The site on this phosphopantetheine-binding protein poses a mixed chemical problem. Its helices and loops set exposed phenylalanines and leucines among acidic and basic side chains, so a binder has to cover greasy surface without stranding the neighbouring charges away from water. The binder here is an antibody Fv. All structures and binding outcomes below are computer predictions, not measurements.

Target sequence: PELGRKSEFRSPETVQQQKIADVFTELLDGRRIGIDESFFDLGGNSLVATRLVARVNAELGTGLRVLDLFEAPTIEELALRAESSEARGVRPVLGVVERPSVIPLS

Starting design: VH: QVQLQESGPGLVKPSETLSLTCTVSGGSLRGARWSWIRQPPGKGLEWIGYILYRGYTNYNPSLKSRVTISVDTAKNQFSLNLNSVTAADTAVYYCARQPGRSRRSRGYSLPFDVWGQGTPVTVSS VL: DIVMTQSPLSLPVTPGEPASMSCRSSQSDPLLRLLLKPDWYLQKPGQSPQLLIYLTSNRASGVSDRFSGSGSGTNFTLKISRVEAEDVGVYYCMQNLEGPPTFGPGTKVDIK

Modelled complex:
């Protein structure tokens, strides 16, 4: 019998979310994290948080701060913050952009 | 309205396993951290670890090699096993809840907002 | 592990008077100091701990406005504006920012 609807595991929906998810997984000992699950509820701590922010900034060319992770502790929330912080980050070196799994609006 | 109640033997022999259960009433196990915390006689509080509804655990490094926390969702319970006990493990053992995220808490640490009444455990021959 | 210290360890009080106690963290990282927001718990004689203040300054549901918390960095204060007999017990501060959650040794408040 169904006692109530279980939350579904939510996978990354964008390339940016996937990159952040990979960093989360690496720093949480290989555990896969849904994009709506909090870093701090799943074994994250403040020391690991500083490493996460540095790694995400390096991967995405963004200027996130540790405060941003405390205010936006899920992959989907942090991805939105990362978009806003691109103006503060070091511009990425021109490179090949991987094709997204979702076809762009055309 | 959430209430927590510890149960289990009050006396455990050295080298054996201490086993306690916390029964949760008035609420679901979902969306919160469920902790064990102990207090030796006349001393302060020591966090042992927590478990999430889905089974993820996080333990105090000082106890990690001896601790297992588990959850029984059908009974709305979570349990503590502490292996190879000694007199140093004599304490009152509490279960406690950390609530889910709120607007104010976001990623910041969540308090232990509900505690059981505590169960004294003595380790003695 | 982050060490929380509290002073005084014993605080004799007179009903009707204000009381104040402090809590300090051994946190050394300048950025993490800015994020530290400890909680405060009261353990009345013979009882379980109960939450008083969370995230430095927020009163828990049902806690009298006689209690207030403040502080930043590594130094934090709990104040009682007018002590009542029911305030007797041990007051613990706790950090849950880095490593395992750790409690201070407590400030024991007694009526003198």
């Amino acid at each position: 019998p169904e006692l109530g609807r279980k939350s579904e595991f939510r996978s990354p929906e964008t390339v940016q979310q996937q990159k952040i998810a990979d960093v989360f997984t690496e720093l949480l000992d290989g555990r896969r994290i849904g994009i709506d699950e909090s870093f701090f509820d799943l074994g994250g701590n403040s020391l690991v948080a500083t490493r996460l922010v540095a790694r995400v900034n390096a991967e995405l060319g963004t200027g996130l701060r540790v405060l941003d992770l405390f205010e936006a502790p899920t992959i989907e929330e942090l991805a939105l913050r990362a978009e806003s912080s691109e103006a503060r980050g070091v511009r990425p070196v021109l490179g090949v952009v991987e094709r997204p799994s979702v076809i762009p609006l055309s | 309205q959430v209430q927590l109640q510890e149960s289990g033997p009050g006396l455990v022999k050295p080298s054996e396993t201490l086993s306690l259960t916390c029964t949760v009433s008035g609420g679901s196990l979902r969306g919160a951290r469920w902790s064990w915390i102990r207090q030796p006689p006349g001393k302060g509080l020591e966090w042992i670890g927590y478990i999430l509804y889905r089974g993820y655990t996080n333990y105090n490094p000082s106890l990690k090699s001896r601790v297992t926390i588990s959850v029984d969702t059908a009974k709305n319970q979570f349990s503590l096993n502490l292996n190879s006990v000694t007199a140093a493990d004599t304490a009152v053992y509490y279960c406690a809840r950390q609530p889910g995220r709120s607007r104010r808490s976001r990623g910041y640490s969540l308090p232990f907002d509900v505690w059981g009444q505590g169960t004294p455990v003595t380790v003695s021959s | 592990d982050i060490v929380m210290t509290q002073s005084p360890l014993s605080l004799p009080v007179t009903p009707g008077e204000p009381a104040s106690m402090s809590c300090r963290s051994s946190q050394s990282d300048p950025l993490l100091r800015l994020l530290l927001k400890p909680d405060w718990y009261l353990q009345k004689p013979g009882q379980s701990p109960q939450l008083l203040i969370y995230l430095t300054s927020n009163r828990a549901s049902g806690v009298s406005d006689r209690f207030s918390g403040s502080g930043s960095g590594t130094n934090f204060t709990l104040k009682i504006s007018r002590v009542e007999a029911e305030d007797v017990g041990v007051y613990y501060c706790m950090q849950n920012l880095e490593g395992p959650p750790t409690f201070g040794p407590g400030t024991k408040v007694d009526i003198k």

Residues are numbered sequentially along each chain, not by an antibody scheme. Binder residues carry VH or VL, and those without a chain label belong to the target.

## Variant 1: VL 98

The first swap is E to D at position 98 of VL, in CDR-L3. The starting design has no reliable pose, so the glutamate's contacts are unknown. For binding to the target, the swap is predicted to be beneficial, and it is carried forward.

The complex now has a credible pose, in which VL D98 just grazes S46 and L47. Aspartate keeps the charge on a side chain one carbon shorter, which may fit better here, though so light a contact hardly explains the gain.

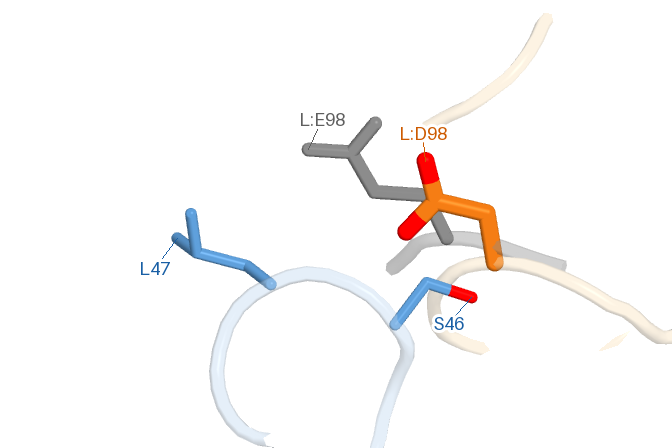
E to D at VL 98, with the old side chain in gray, the new one in orange, and target S46 and L47 in blue. These views use one predicted model apiece and draw its polar contacts as dashes; only those that persist from model to model count as bonds in the text.

## Variant 2: VH 54 and 107

This variant makes two VH swaps, R to V at position 54 in CDR-H2 and G to K at position 107 in CDR-H3. The arginine forms a salt bridge with E37, and the glycine brushes F40 and F70. Relative to the best design so far, predicted binding deteriorates sharply, and both swaps are dropped.

No dependable pose remains. Valine cannot pair with E37, and lysine brings bulk and charge toward two aromatic rings, but the two effects cannot be separated.

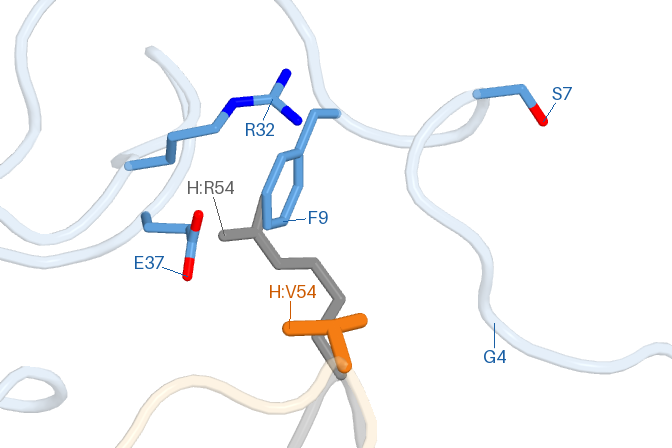
R to V at VH 54, with target F9, R32 and E37 among the residues drawn.

## Variant 3: VH 105 and 107

Both swaps lie in CDR-H3 of VH: S to R at position 105 and G to L at position 107. The serine has no steady partner, while the glycine lies lightly against F40 and F70. Against the best design so far, the pair likely ties on predicted binding and is not kept.

Neither new side chain holds on to the target. The pose shifts, bringing VH R106 near the like charge of R81. Glycine seems dispensable at VH 107, but leucine finds no packing there.

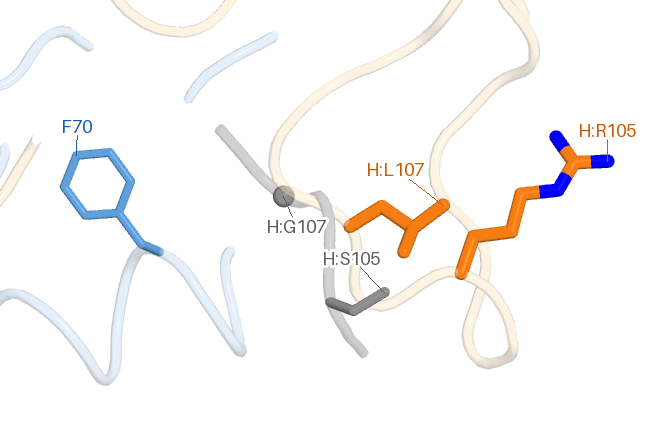
G to L at VH 107 and S to R at VH 105, with target F70.

## Variant 4: VH 56 and 108, VL 97

The swaps are Y to R at position 56 and Y to V at position 108 of VH, with L to H at position 97 of VL. VH Y56, in CDR-H2, rests against R31 and L42 and hydrogen-bonds to the backbone of L42 and G43. VH Y108 in CDR-H3 and VL L97 in CDR-L3 both lean on F70, and the leucine's backbone hydrogen-bonds to S46. For binding, the set is computed to be detrimental, and it is discarded.

The binder can no longer be placed with confidence. An arginine beside R31 could be repelled, and F70 could lose some hydrophobic cover, but no single swap can be blamed.

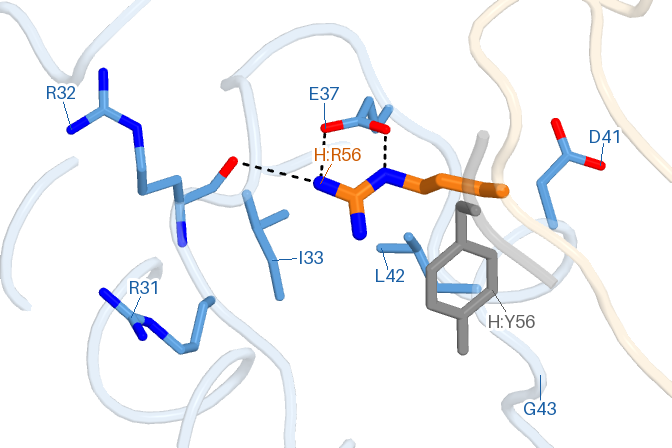
Y to R at VH 56, with target residues including R31, L42 and G43.

## Variant 5: VH 105

Here S to R at position 105 of VH comes alone, replacing a serine with no lasting target contact. Relative to the best design so far, modelled binding is essentially unchanged, and the serine stays.

The arginine finds no partner either. Added positive charge presumably does little when it engages none of the target's carboxylates.

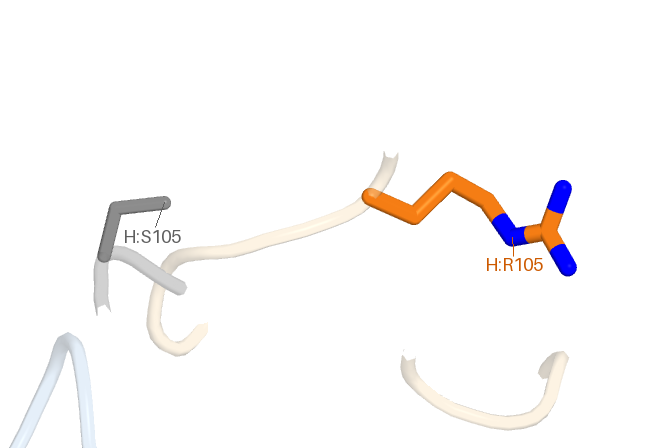
S to R at VH 105, with the old binder laid onto the new pose and no target residue close enough to draw.

## Variant 6: VH 54, VL 97

R to G at position 54 of VH is paired with L to R at position 97 of VL. The old arginine bridges to E37, and the old leucine touches F70 and S46. Against the best design so far, the pair likely loses on predicted binding and is set aside.

There is no trustworthy pose to inspect. Glycine may loosen CDR-H2, and arginine may be a poor substitute for leucine against a phenyl ring.

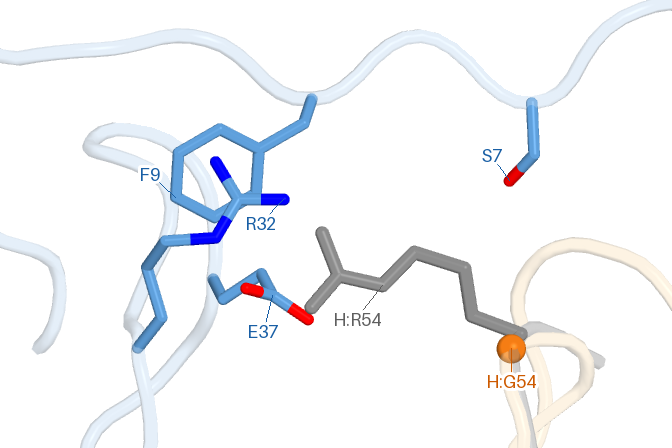
R to G at VH 54, laid onto the earlier pose, with target S7, F9, R32 and E37.

## Variant 7: VH 108

The swap Y to P at position 108 of VH removes a ring that lies against F70. For binding, it is predicted to be neutral, and the tyrosine is retained.

In a shifted pose, the proline nestles against both F40 and F70. This suggests that nonpolar contact matters more here than aromaticity.

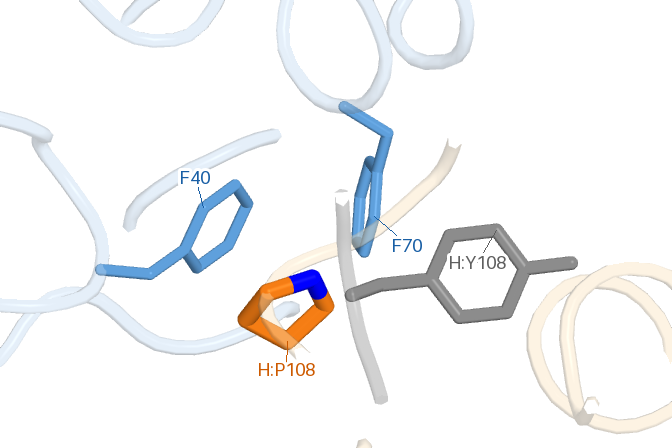
Y to P at VH 108, with target F40 and F70.

## Variant 8: VH 50 and 54, VL 97

This variant combines Y to Q at position 50 and R to L at position 54 of VH with L to R at position 97 of VL. VH Y50, in CDR-H2, sits against D41 and hydrogen-bonds to the backbone of F40 and D41. VH R54 pairs with E37, and VL L97 meets F70 and S46. Relative to the best design so far, computed binding deteriorates, and nothing is kept.

The pose becomes uncertain. Glutamine may fall short of the backbone that tyrosine reaches. All three variants that replace VL L97 fare worse, which casts suspicion on that change without isolating it.

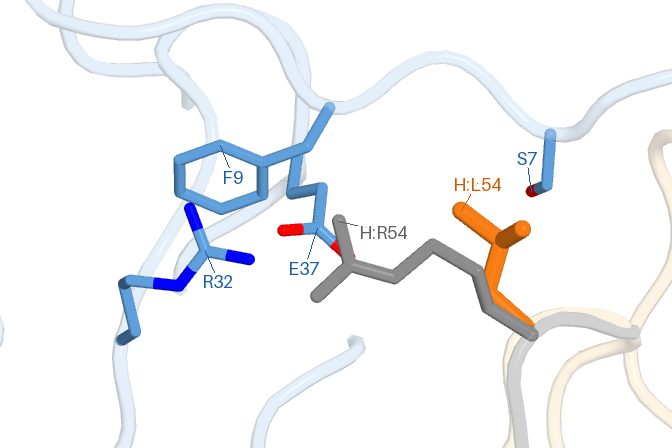
R to L at VH 54, laid onto the earlier pose, with target S7, F9, R32 and E37.

## Variant 9: VH 54

R to E at position 54 of VH reverses the charge of the residue that pairs with E37. Against the best design so far, the swap likely ties on modelled binding and is not adopted.

The glutamate makes no steady contact, and the pose moves. VH R33 loses its packing against D41, VH Y50 its hydrogen bond to the D41 backbone, and VH Y56 its contact with R31, while VH Y108 gains a hydrogen bond to E71. The E37 salt bridge thus appears dispensable, and its loss alone is unlikely to explain variants 2, 6 and 8.

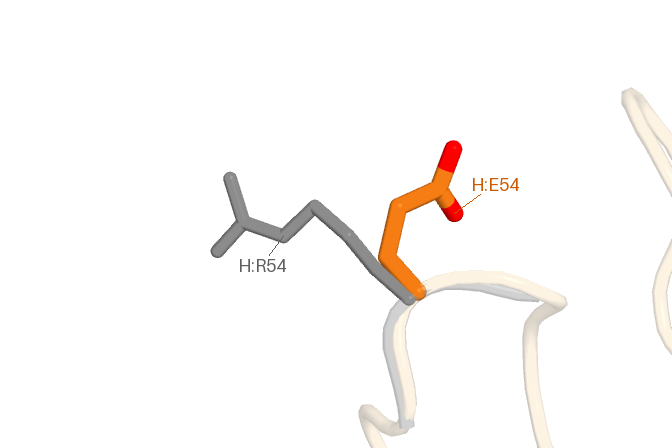
R to E at VH 54, with the old binder laid onto the new pose and no target residue within drawing range.

## Variant 10: VH 30 and 104, VL 98

The swaps are R to K at position 30 and R to Y at position 104 of VH, with D to I at position 98 of VL. VH R30, in CDR-H1, sits near the like-charged R5, VH R104 in CDR-H3 has no steady partner, and VL D98 grazes S46 and L47. For binding, the combination is predicted to be detrimental, and it is dropped.

No convincing pose emerges. Variant 1 shows that VL 98 is sensitive, so the branched, nonpolar isoleucine is a plausible cause, but the VH swaps may contribute.

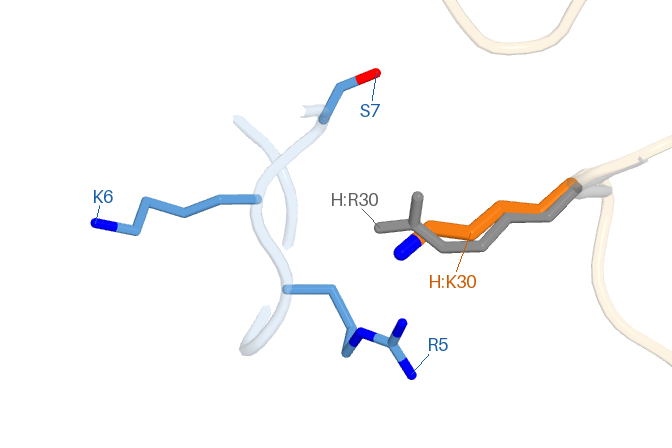
R to K at VH 30, laid onto the earlier pose, with target R5, K6 and S7.

## Variant 11: VH 100 and 105

In CDR-H3 of VH, G to L at position 100 joins S to R at position 105. Neither old residue touches the target consistently. Relative to the best design so far, predicted binding improves, and both swaps are carried forward.

VH L100 now presses against D41, and VH R30 picks up contact with S7. VH R105 remains unpartnered and is neutral alone in variant 5, so the leucine is the likelier source of the gain. It may fill space beside D41 while making the loop less flexible.

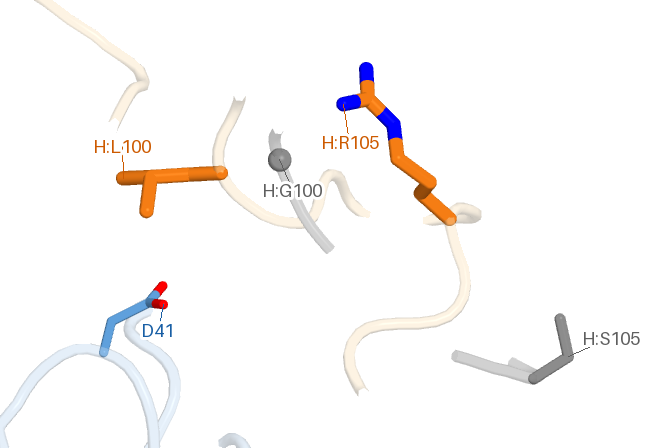
G to L at VH 100 and S to R at VH 105, with target D41.

## Variant 12: VH 109

S to G at position 109 of VH removes a CDR-H3 side chain with no stable target contact. Against the best design so far, the swap likely loses on computed binding, so the serine stays.

The glycine makes no steady contact either, yet the pose shifts. Contacts do not explain the loss, though glycine might loosen the loop next to VH Y108.

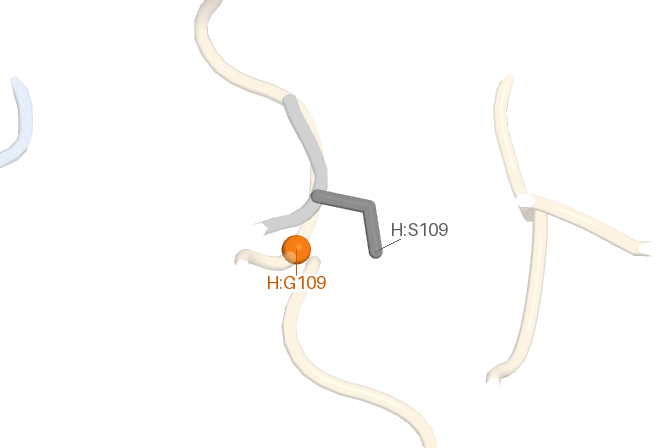
S to G at VH 109, with the old binder laid onto the new pose and no target residue near enough to show.

## Variant 13: VH 31 and 98, VL 37

VH takes G to N at position 31 in CDR-H1 and Q to T at position 98 in CDR-H3, and VL takes K to R at position 37 in CDR-L1. None of the old residues has a steady target partner. For binding, the trio is modelled as beneficial, and all three are kept.

The pose shifts, and VH N31 just reaches E2, while the other two stay unengaged. Altered loop shape is a possible reason, but the contacts single out no swap.

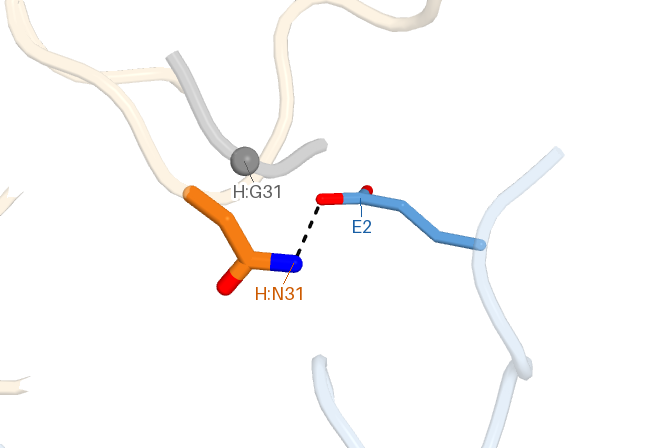
G to N at VH 31, with target E2.

## Variant 14: VH 32, VL 101

A to Y at position 32 of VH, in CDR-H1, comes with P to V at position 101 of VL, in CDR-L3. Neither old residue engages the target steadily. Relative to the best design so far, predicted binding improves, and both are kept.

The new side chains also lack steady contacts, but in the shifted pose VH R101 settles against S38, and VH R104 lies against E77 and forms a salt bridge with it. One or both swaps probably act indirectly, by changing how CDR-H3 is presented.

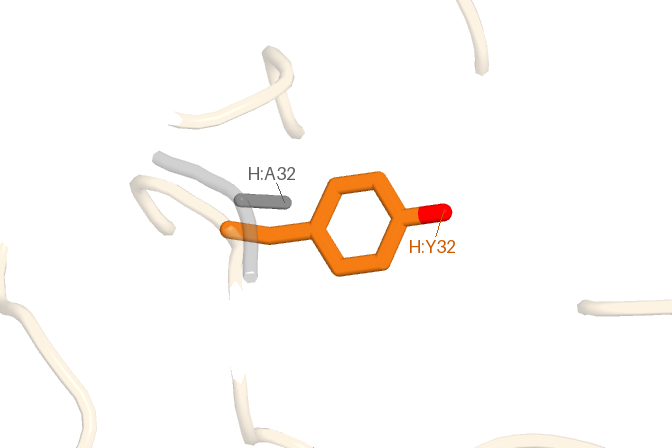
A to Y at VH 32, with no target residue close enough to draw.

## The resulting design

Variant 14 is the best overall, with a confidently modelled interface and predicted binding far better than at the start. It carries the swaps from variants 1, 11, 13 and 14.

Final design: VH: QVQLQESGPGLVKPSETLSLTCTVSGGSLRNYRWSWIRQPPGKGLEWIGYILYRGYTNYNPSLKSRVTISVDTAKNQFSLNLNSVTAADTAVYYCARTPLRSRRRRGYSLPFDVWGQGTPVTVSS VL: DIVMTQSPLSLPVTPGEPASMSCRSSQSDPLLRLLLRPDWYLQKPGQSPQLLIYLTSNRASGVSDRFSGSGSGTNFTLKISRVEAEDVGVYYCMQNLDGPVTFGPGTKVDIK

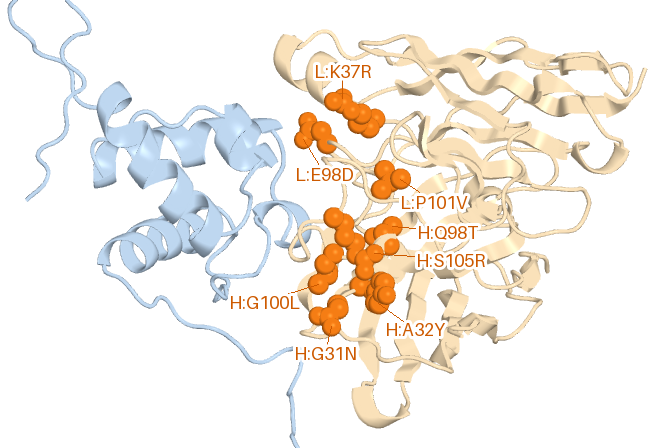
The whole final complex, with the target in pale blue, the binder in pale orange, and side chains that differ from the start as orange spheres.

## What this target wants

The predictions favor hydrophobic cover for the helical patch around F70. VL L31, L32, L35 and L97 all meet that ring, with VL L31 and L35 extending to L67. VH Y108 joins them and hydrogen-bonds to E71, although proline is tolerated there in an earlier design.

Around D41 they favor close packing with polar partners. VH R33 supplies a salt bridge, the backbones of VH R101 and S102 add hydrogen bonds, VH Y50 bonds to the target backbone, and VH L52 and L100 pack alongside. Further out, VH Y56 covers R31 and L42, and VH R104 pairs with E77. VH R54 pairs with E37 but seems replaceable. At VL 98, aspartate is favored over glutamate and ends up hydrogen-bonded to S46.

The predictions argue against glycine at VH 109 and, less certainly because those swaps come in groups, against polar or charged replacements for VL L97 and the tyrosines at VH 50 and 56. They give no reward for an unpartnered arginine alone at VH 105, but they do favor exploring loop positions away from the contact surface, where swaps can apparently reposition the residues that carry the interface.